Side-chain changes in a nanobody directed at a Roadblock/LAMTOR2 domain-containing protein

A tyrosine on a helix of the target, a Roadblock/LAMTOR2 domain-containing protein from Thermoprotei, lay at the centre of the binding site, ringed by the nanobody's CDR2, CDR3 and framework. All structures were computed, and every statement about binding is a prediction from a modelled interface rather than a measurement.

Target sequence: MRLEEMLAELVRKSMGELERAVVATQDGVVVAASNPSELDDLVAALGAAVVAGCDEAFKQHFSAGVSEVMVELDDGRRVLLRGLGDKILCLVTRRSPNLGLVYYLLDRYAGQLAEAGGGEGG

Starting nanobody sequence: QVQLQESGGGLVQAGGSLRLSCATSTHISDLNYVAWFRQAPGKEREFVAVLFVEQGFTDYANSVKNRFTISRDNAKNTVYLQMNSLKPEDTAVYYCAAPLKSAPITSVWYGVNWGQGTQVTVSS

Co-folded model of the target and the binder:
Amino acid sequence: MRLEEMLAELVRKSMGELERAVVATQDGVVVAASNPSELDDLVAALGAAVVAGCDEAFKQHFSAGVSEVMVELDDGRRVLLRGLGDKILCLVTRRSPNLGLVYYLLDRYAGQLAEAGGGEGG
Amino acid sequence: QVQLQESGGGLVQAGGSLRLSCATSTHISDLNYVAWFRQAPGKEREFVAVLFVEQGFTDYANSVKNRFTISRDNAKNTVYLQMNSLKPEDTAVYYCAAPLKSAPITSVWYGVNWGQGTQVTVSS
């Protein structure tokens, strides 16, 4: 299954908890998106910047890199940024999401996403 | 804290059926999800089925798909696992977990309270 279709299925299976899923390079370039739109470039760029900034800061002082960042927006949406091989998975939720379901789906698809994200598409 | 009590286990012949119950100390609508896990002797606890209460989303481990069904009875504050076409490899202690909607969640199975478990034994 292509990475783009897999992201679309992740969003569909979320029962409305996820609005958008994007895979980006470490430099913030979109690799794939669940529903391509102009927001994908913004999500990818912001996600990469946040992950890179957090990773550099914590590596210097804790000798450990960052594997995941969760941002809660002031309207209750969450942006989850997670390492996916050499790429970044970026999830944007609805307001006040069921994070349990979001994490369940991530665990369910983790291996498939990692293989698809690390292949030719990625 | 949500208190959980599993029941309905027992000895059954292969091909038979059992229905497990998970009674909760709160209304079902207050729970984020109800999940069933099982643990065979010498093995790690493994996922069986989940119901995300508000969303109505259900899913199953591949090994039990189309044989097991999770359902609920809100009036009784009870979630059920209907187990059909049982196999000897289904032999295990079955546990339920049911965190509140209000509980902080940093991963799907983090910090959940487990019940005492109910033994299911499937004979050849």
């Amino acid at each position: 299954m292509r990475l783009e279709e897999m992201l679309a299925e992740l969003v569909r299976k979320s029962m409305g908890e996820l609005e958008r899923a994007v895979v980006a390079t470490q430099d913030g370039v979109v690799v794939a998106a669940s529903n391509p739109s102009e927001l994908d470039d913004l999500v990818a760029a912001l996600g990469a910047a946040v992950v890179a900034g957090c990773d550099e800061a914590f590596k210097q002082h804790f000798s450990a890199g960052v594997s995941e960042v969760m941002v809660e927006l002031d309207d209750g949406r969450r942006v989850l940024l997670r390492g996916l091989g050499d790429k970044i998975l970026c999830l944007v939720t609805r307001r006040s999401p069921n994070l349990g379901l979001v994490y369940y789906l991530l665990d369910r698809y983790a291996g498939q996403l990692a293989e698809a994200g690390g292949g030719e598409g990625g | 804290q949500v208190q959980l009590q599993e029941s309905g286990g027992g000895l059954v012949q292969a091909g038979g059926s059992l229905r497990l119950s998970c009674a909760t100390s709160t209304h079902i609508s207050d729970l984020n999800y109800v999940a069933w896990f099982r643990q065979a002797p010498g093995k790690e606890r493994e996922f069986v089925a989940v119901l995300f209460v508000e969303q109505g989303f259900t899913d199953y481990a591949n090994s039990v798909k189309n044989r097991f069904t999770i359902s609920r009875d809100n009036a009784k504050n009870t979630v059920y696992l209907q187990m059909n076409s049982l196999k000897p490899e289904d032999t295990a202690v079955y546990y339920c977990a049911a965190p509140l909607k209000s509980a902080p969640i940093t991963s799907v199975w983090y910090g959940v309270n487990w019940g005492q478990g109910t033994q299911v034994t499937v004979s050849s």

Numbering runs sequentially along each chain and follows no antibody scheme. Initially, the nanobody's Phe47, Val50, Phe52, Phe57, Asp59, Val108 and Trp109 surrounded that tyrosine, target Tyr104, while its Asp59, Tyr60 and Asn62 held target Arg108. Each variant was made from, and compared with, the best design up to that point, termed the baseline.

Tyrosine in place of Phe52, in CDR2, scored below the baseline. Both rings lay against target Gly100, Leu101 and Tyr104. The added hydroxyl formed a hydrogen bond to the Gly100 backbone, and nanobody Ile105 gained contact with target Leu99. These gains did not explain the result, although partly burying a hydroxyl may have cost more than its bond returned.

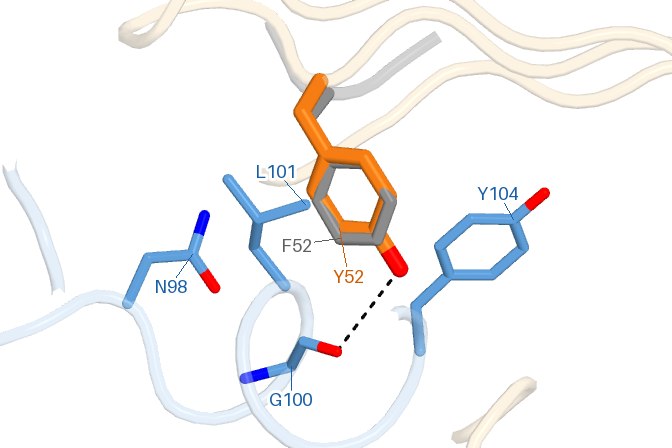
Tyrosine in place of Phe52 near target Gly100, Leu101 and Tyr104, with the old side chain gray, the new one orange and target residues blue. In every panel, a dashed line is a polar contact in that particular model; only those that persist from model to model count as bonds in the text.

Leucine in place of Ile105, in CDR3, was predicted to be tolerated, scoring about level with the baseline. Isoleucine had rested on target Gly100, whereas leucine only grazed Leu99 and Gly100. The original hydrophobic contact therefore seemed to contribute little.

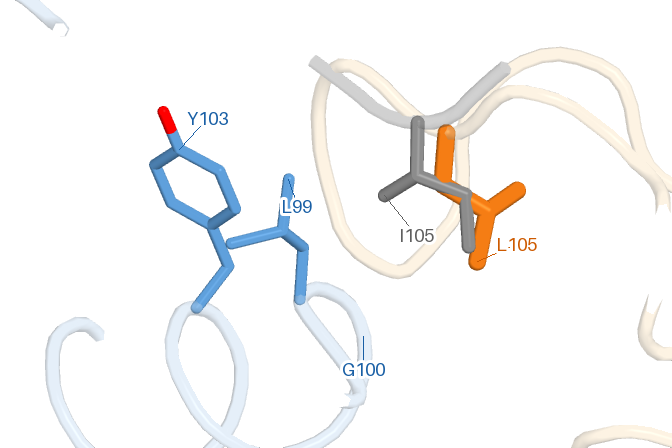
Leucine in place of Ile105 near target Leu99, Gly100 and Tyr103.

Arginine in place of Gln55, in CDR2, was predicted to be damaging. Glutamine had fitted against target Met15, Glu17, Asn98 and Leu101, with hydrogen bonds to Glu17 and Asn98. Arginine kept the Met15 contact, bonded to its backbone and formed a salt bridge with Glu17, but it left Asn98 and Leu101 and approached the like-charged target Arg94. Nanobody Glu54 also paired with Arg94 while nearing Glu17. The new ion pairs apparently did not offset the lost fit and the repulsion.

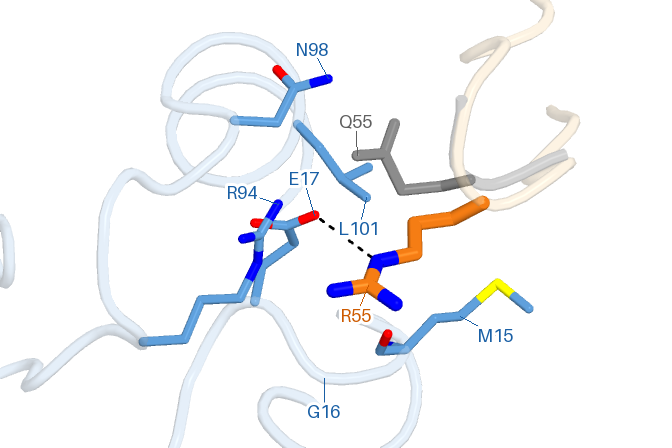
Arginine in place of Gln55 among target Met15, Glu17, Arg94, Asn98 and Leu101.

Leucine in place of Phe57, also in CDR2, scored far below the baseline. The phenyl ring had spanned target Leu101, Tyr104 and Leu105, of which leucine reached only Leu101. Hydrophobicity alone was evidently insufficient, probably because this patch required the breadth of a ring.

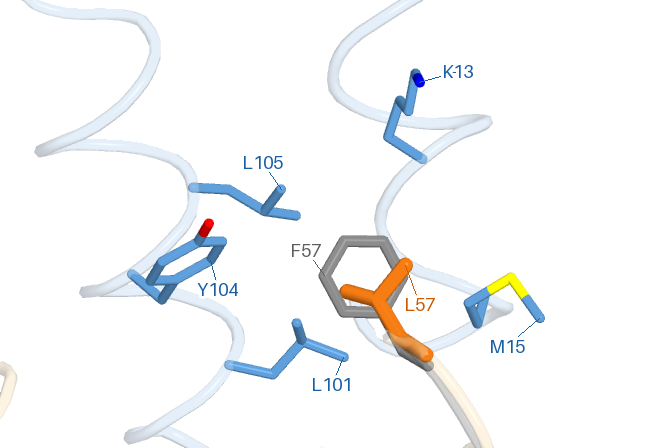
Leucine in place of Phe57 near target Leu101, Tyr104 and Leu105.

Threonine in place of Asn32, in CDR1, was predicted to be severely damaging. Asparagine had made a hydrogen bond to target Asn98, which threonine scarcely reached. Although both residues are polar, the shorter, branched side chain presumably could not position its hydroxyl to replace the amide.

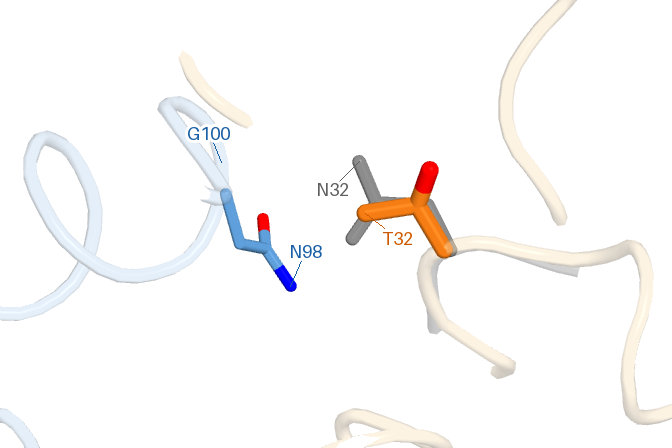
Threonine in place of Asn32 near target Asn98 and Gly100.

Lysine in place of Phe57 scored far below the baseline. The complex could not be modelled with confidence, so no contacts could be assigned to the lysine. A flexible, charged chain would be a poor substitute for a ring lying on target Leu101, Tyr104 and Leu105, an inference consistent with the leucine variant.

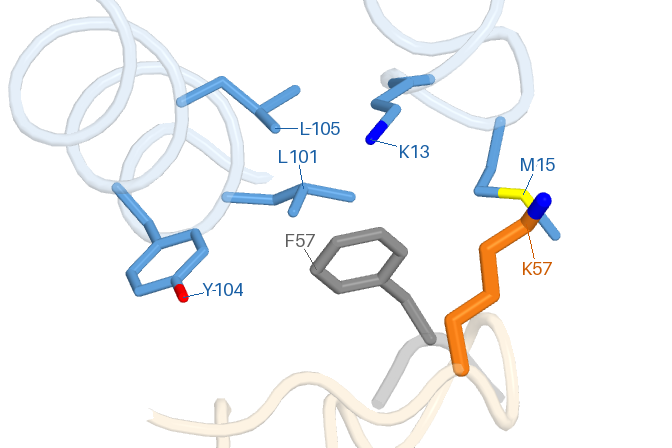
Lysine in place of Phe57, laid onto the earlier design's pose, near target Leu101, Tyr104 and Leu105.

Proline in place of Thr106, in CDR3, was predicted to be tolerated and left the baseline unchanged. Each residue merely brushed target Tyr103, suggesting that neither the hydroxyl nor the added rigidity mattered much.

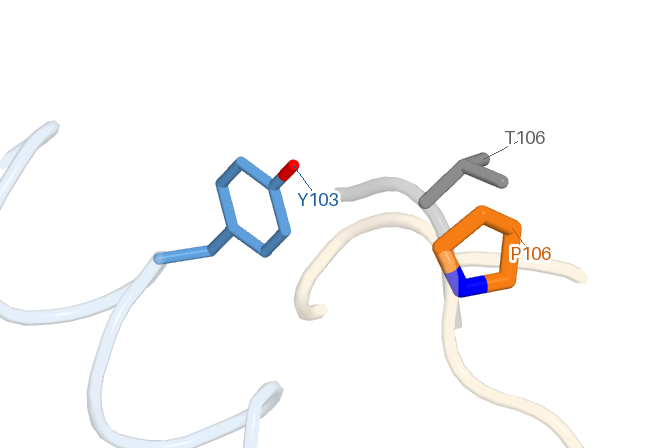
Proline in place of Thr106 beside target Tyr103.

Glycine in place of Gln55 scored below the baseline. Without a side chain, the position lost its hydrogen bonds to target Glu17 and Asn98 and its packing on Leu101, retaining only a faint contact with Met15. Like arginine, glycine gave up Asn98 and Leu101, which pointed to a shared cause.

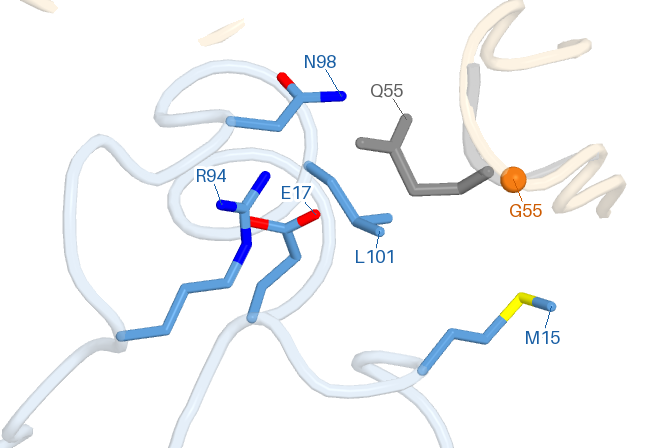
Glycine in place of Gln55 near target Met15, Glu17, Asn98 and Leu101.

Arginine in place of Ser107, in CDR3, was predicted to be advantageous, and this variant became the baseline. Serine had only skimmed target Tyr103, whereas arginine reached target Asp107 and formed a salt bridge. Nanobody Val108 lost its packing on Tyr103, but the longer, positive side chain seemed to more than compensate.

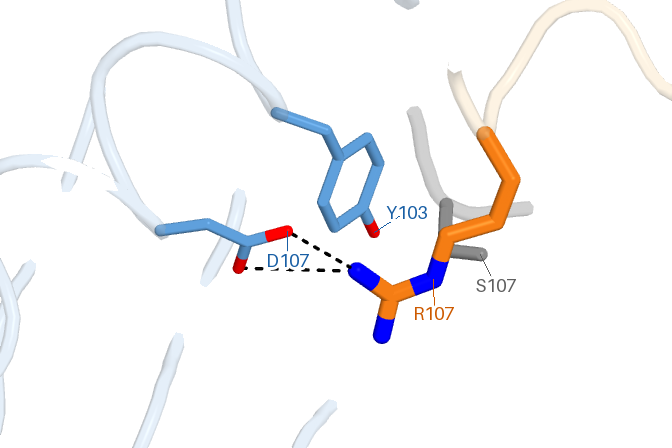
Arginine in place of Ser107 near target Tyr103 and Asp107.

Isoleucine in place of Thr106 scored about level with the new baseline and was not kept. Threonine had lightly touched target Leu99, Gly100 and Tyr103, and isoleucine made no consistent contact. The extra hydrophobic bulk apparently found nothing to cover.

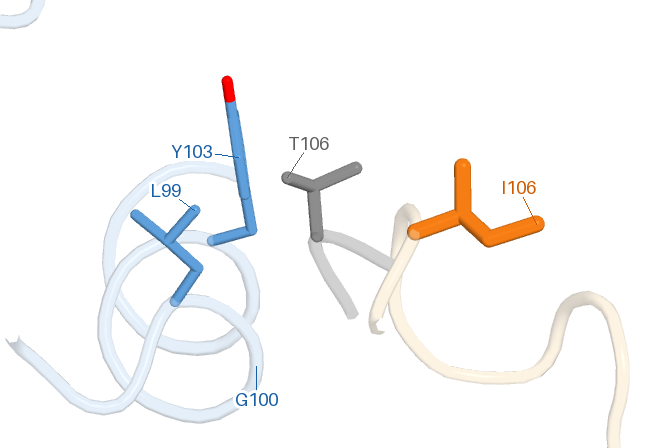
Isoleucine in place of Thr106 near target Leu99, Gly100 and Tyr103.

Proline in place of Thr106, now alongside nanobody Arg107, was again predicted to be tolerated without gain. Of the threonine's marginal contacts, only that with target Gly100 remained, reinforcing the view that this side chain was peripheral.

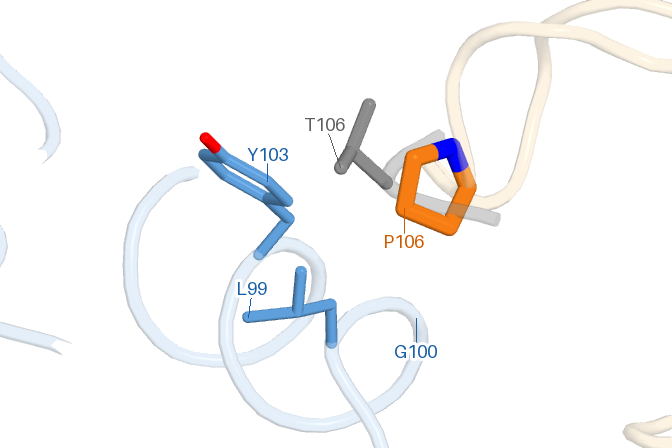
Proline in place of Thr106 near target Leu99, Gly100 and Tyr103.

Glutamate in place of Gln55 scored about the same as the baseline, which was retained. Nearly identical to glutamine in shape, it preserved the packing on target Met15, Glu17, Asn98 and Leu101 and the hydrogen bond to Asn98. The bond to Glu17 gave way to a close approach of like charges. Taken with arginine and glycine, this suggested that fit and the Asn98 bond mattered more than pairing with Glu17.

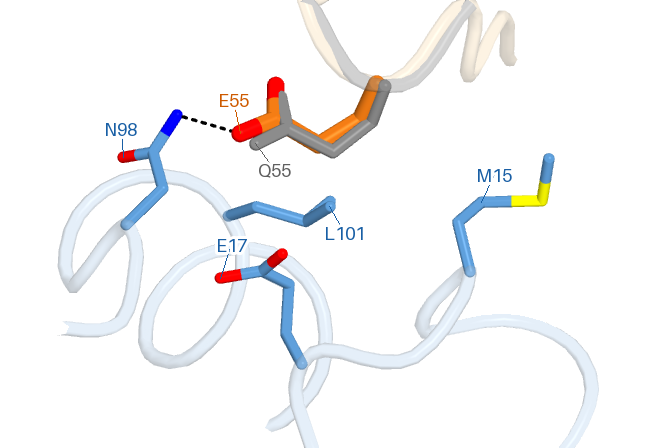
Glutamate in place of Gln55 among target Met15, Glu17, Asn98 and Leu101.

Asparagine in place of Ile105 scored above the baseline and was carried forward with Arg107. In the preceding model, isoleucine had made only glancing contact with target Leu99. Asparagine packed against that residue and formed hydrogen bonds to the backbone of Pro97 and Leu99. Where the target's loop entered the helix, exposed backbone groups probably suited a small amide better than isoleucine or leucine, whose side chains cannot form such bonds.

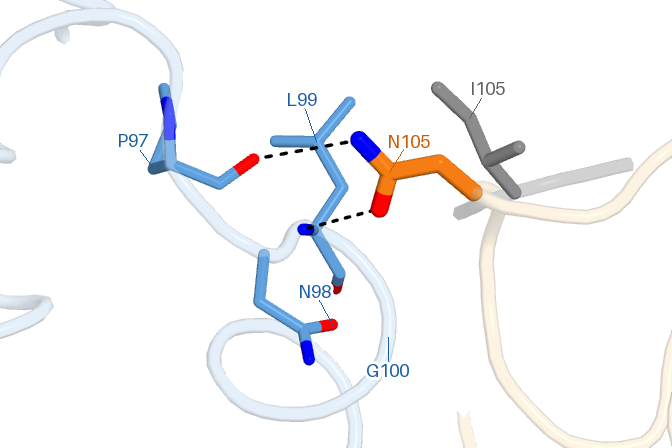
Asparagine in place of Ile105 near target Pro97, Asn98, Leu99 and Gly100.

Leucine in place of the nanobody's Pro99, in CDR3, was predicted to be advantageous and joined Asn105 and Arg107 in the baseline. Neither residue made a stable contact with the target, so the contacts offered no explanation. Removing proline's backbone constraint may have helped the loop settle.

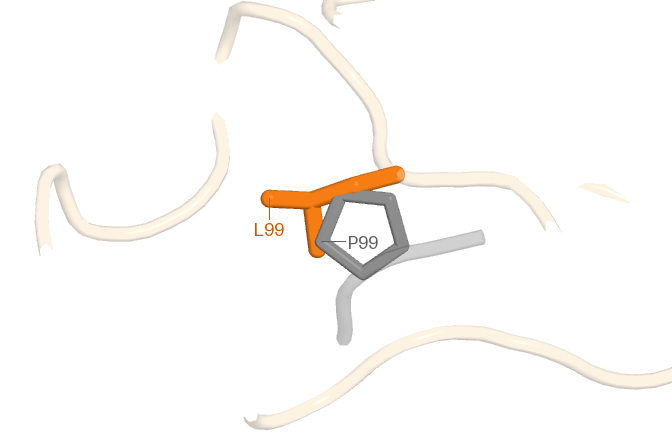
Leucine in place of nanobody Pro99, with no target residue close enough to be drawn.

Tyrosine in place of Val108, in CDR3, was predicted to be damaging. Valine had sat against target Gly100 and Tyr104. Tyrosine kept these contacts, extended to Tyr103 and Asp107, and formed a hydrogen bond with the latter. The broader contact did not account for the decline, though the ring may have crowded neighbouring CDR3 residues.

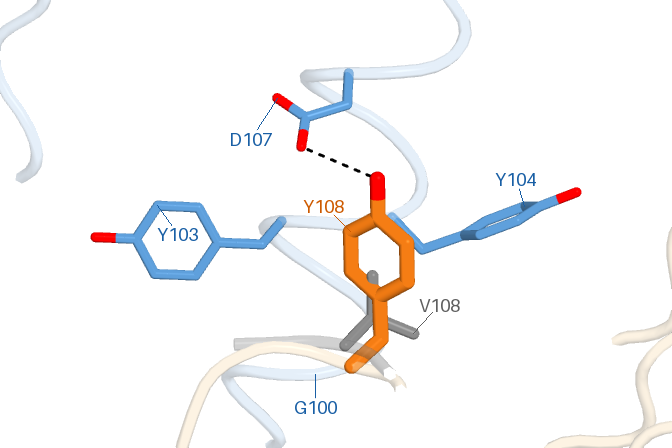
Tyrosine in place of Val108 near target Gly100, Tyr103, Tyr104 and Asp107.

Methionine in place of Asn105 scored far below the baseline. It lay against target Asn98 and Leu99 but lacked the hydrogen bonds to the Pro97 and Leu99 backbone. Nanobody Thr106 also lost a main-chain hydrogen bond with target Gly100, and Val108 no longer packed on that glycine. The asparagine thus appeared to anchor this whole stretch of CDR3.

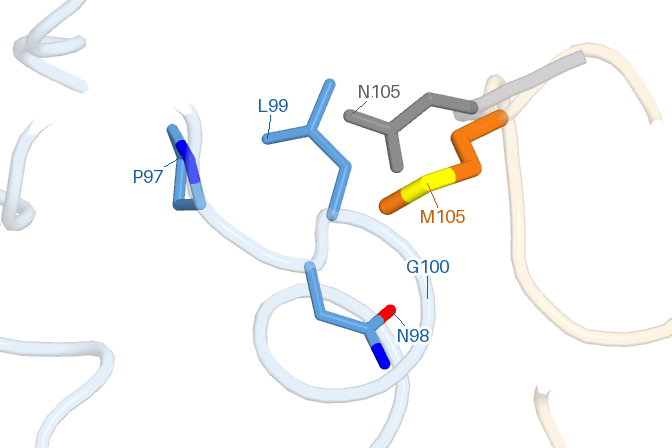
Methionine in place of Asn105 near target Pro97, Asn98, Leu99 and Gly100.

The best design carried leucine in place of Pro99, asparagine in place of Ile105 and arginine in place of Ser107. It scored far above the starting nanobody, and its interface was modelled with confidence. In this model, nanobody Arg107 lay against target Tyr103 and near the like-charged Arg82, without the earlier salt bridge to Asp107, so its benefit could not be firmly attributed to that pairing.

Final nanobody sequence: QVQLQESGGGLVQAGGSLRLSCATSTHISDLNYVAWFRQAPGKEREFVAVLFVEQGFTDYANSVKNRFTISRDNAKNTVYLQMNSLKPEDTAVYYCAALLKSAPNTRVWYGVNWGQGTQVTVSS

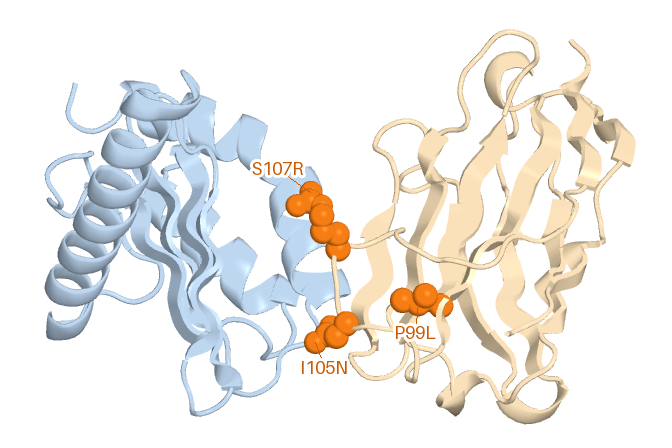
The whole final complex, with the target pale blue, the nanobody pale orange and the side chains that differ from the start shown as orange spheres.

Overall, the predictions favoured covering target Leu101 and Tyr104 with phenylalanine at nanobody positions 52 and 57, and meeting the target's loop-to-helix junction with amides. These were Asn32 for target Asn98, Asn105 for the backbone of target Pro97 and Leu99, and Gln55, with glutamate an acceptable substitute, for Asn98 and its surroundings. They also favoured arginine at nanobody position 107, leucine at 99 and a compact valine at 108, while position 106 was permissive. Nanobody Phe47, Val50 and Trp109 around target Tyr104, and Asp59, Tyr60 and Asn62 at target Arg108, kept their contacts but were never varied. The predictions disfavoured leucine or lysine at nanobody position 57, threonine at 32, arginine or glycine at 55 and methionine at 105, as well as tyrosine at 52 or 108, even though it added a hydrogen bond.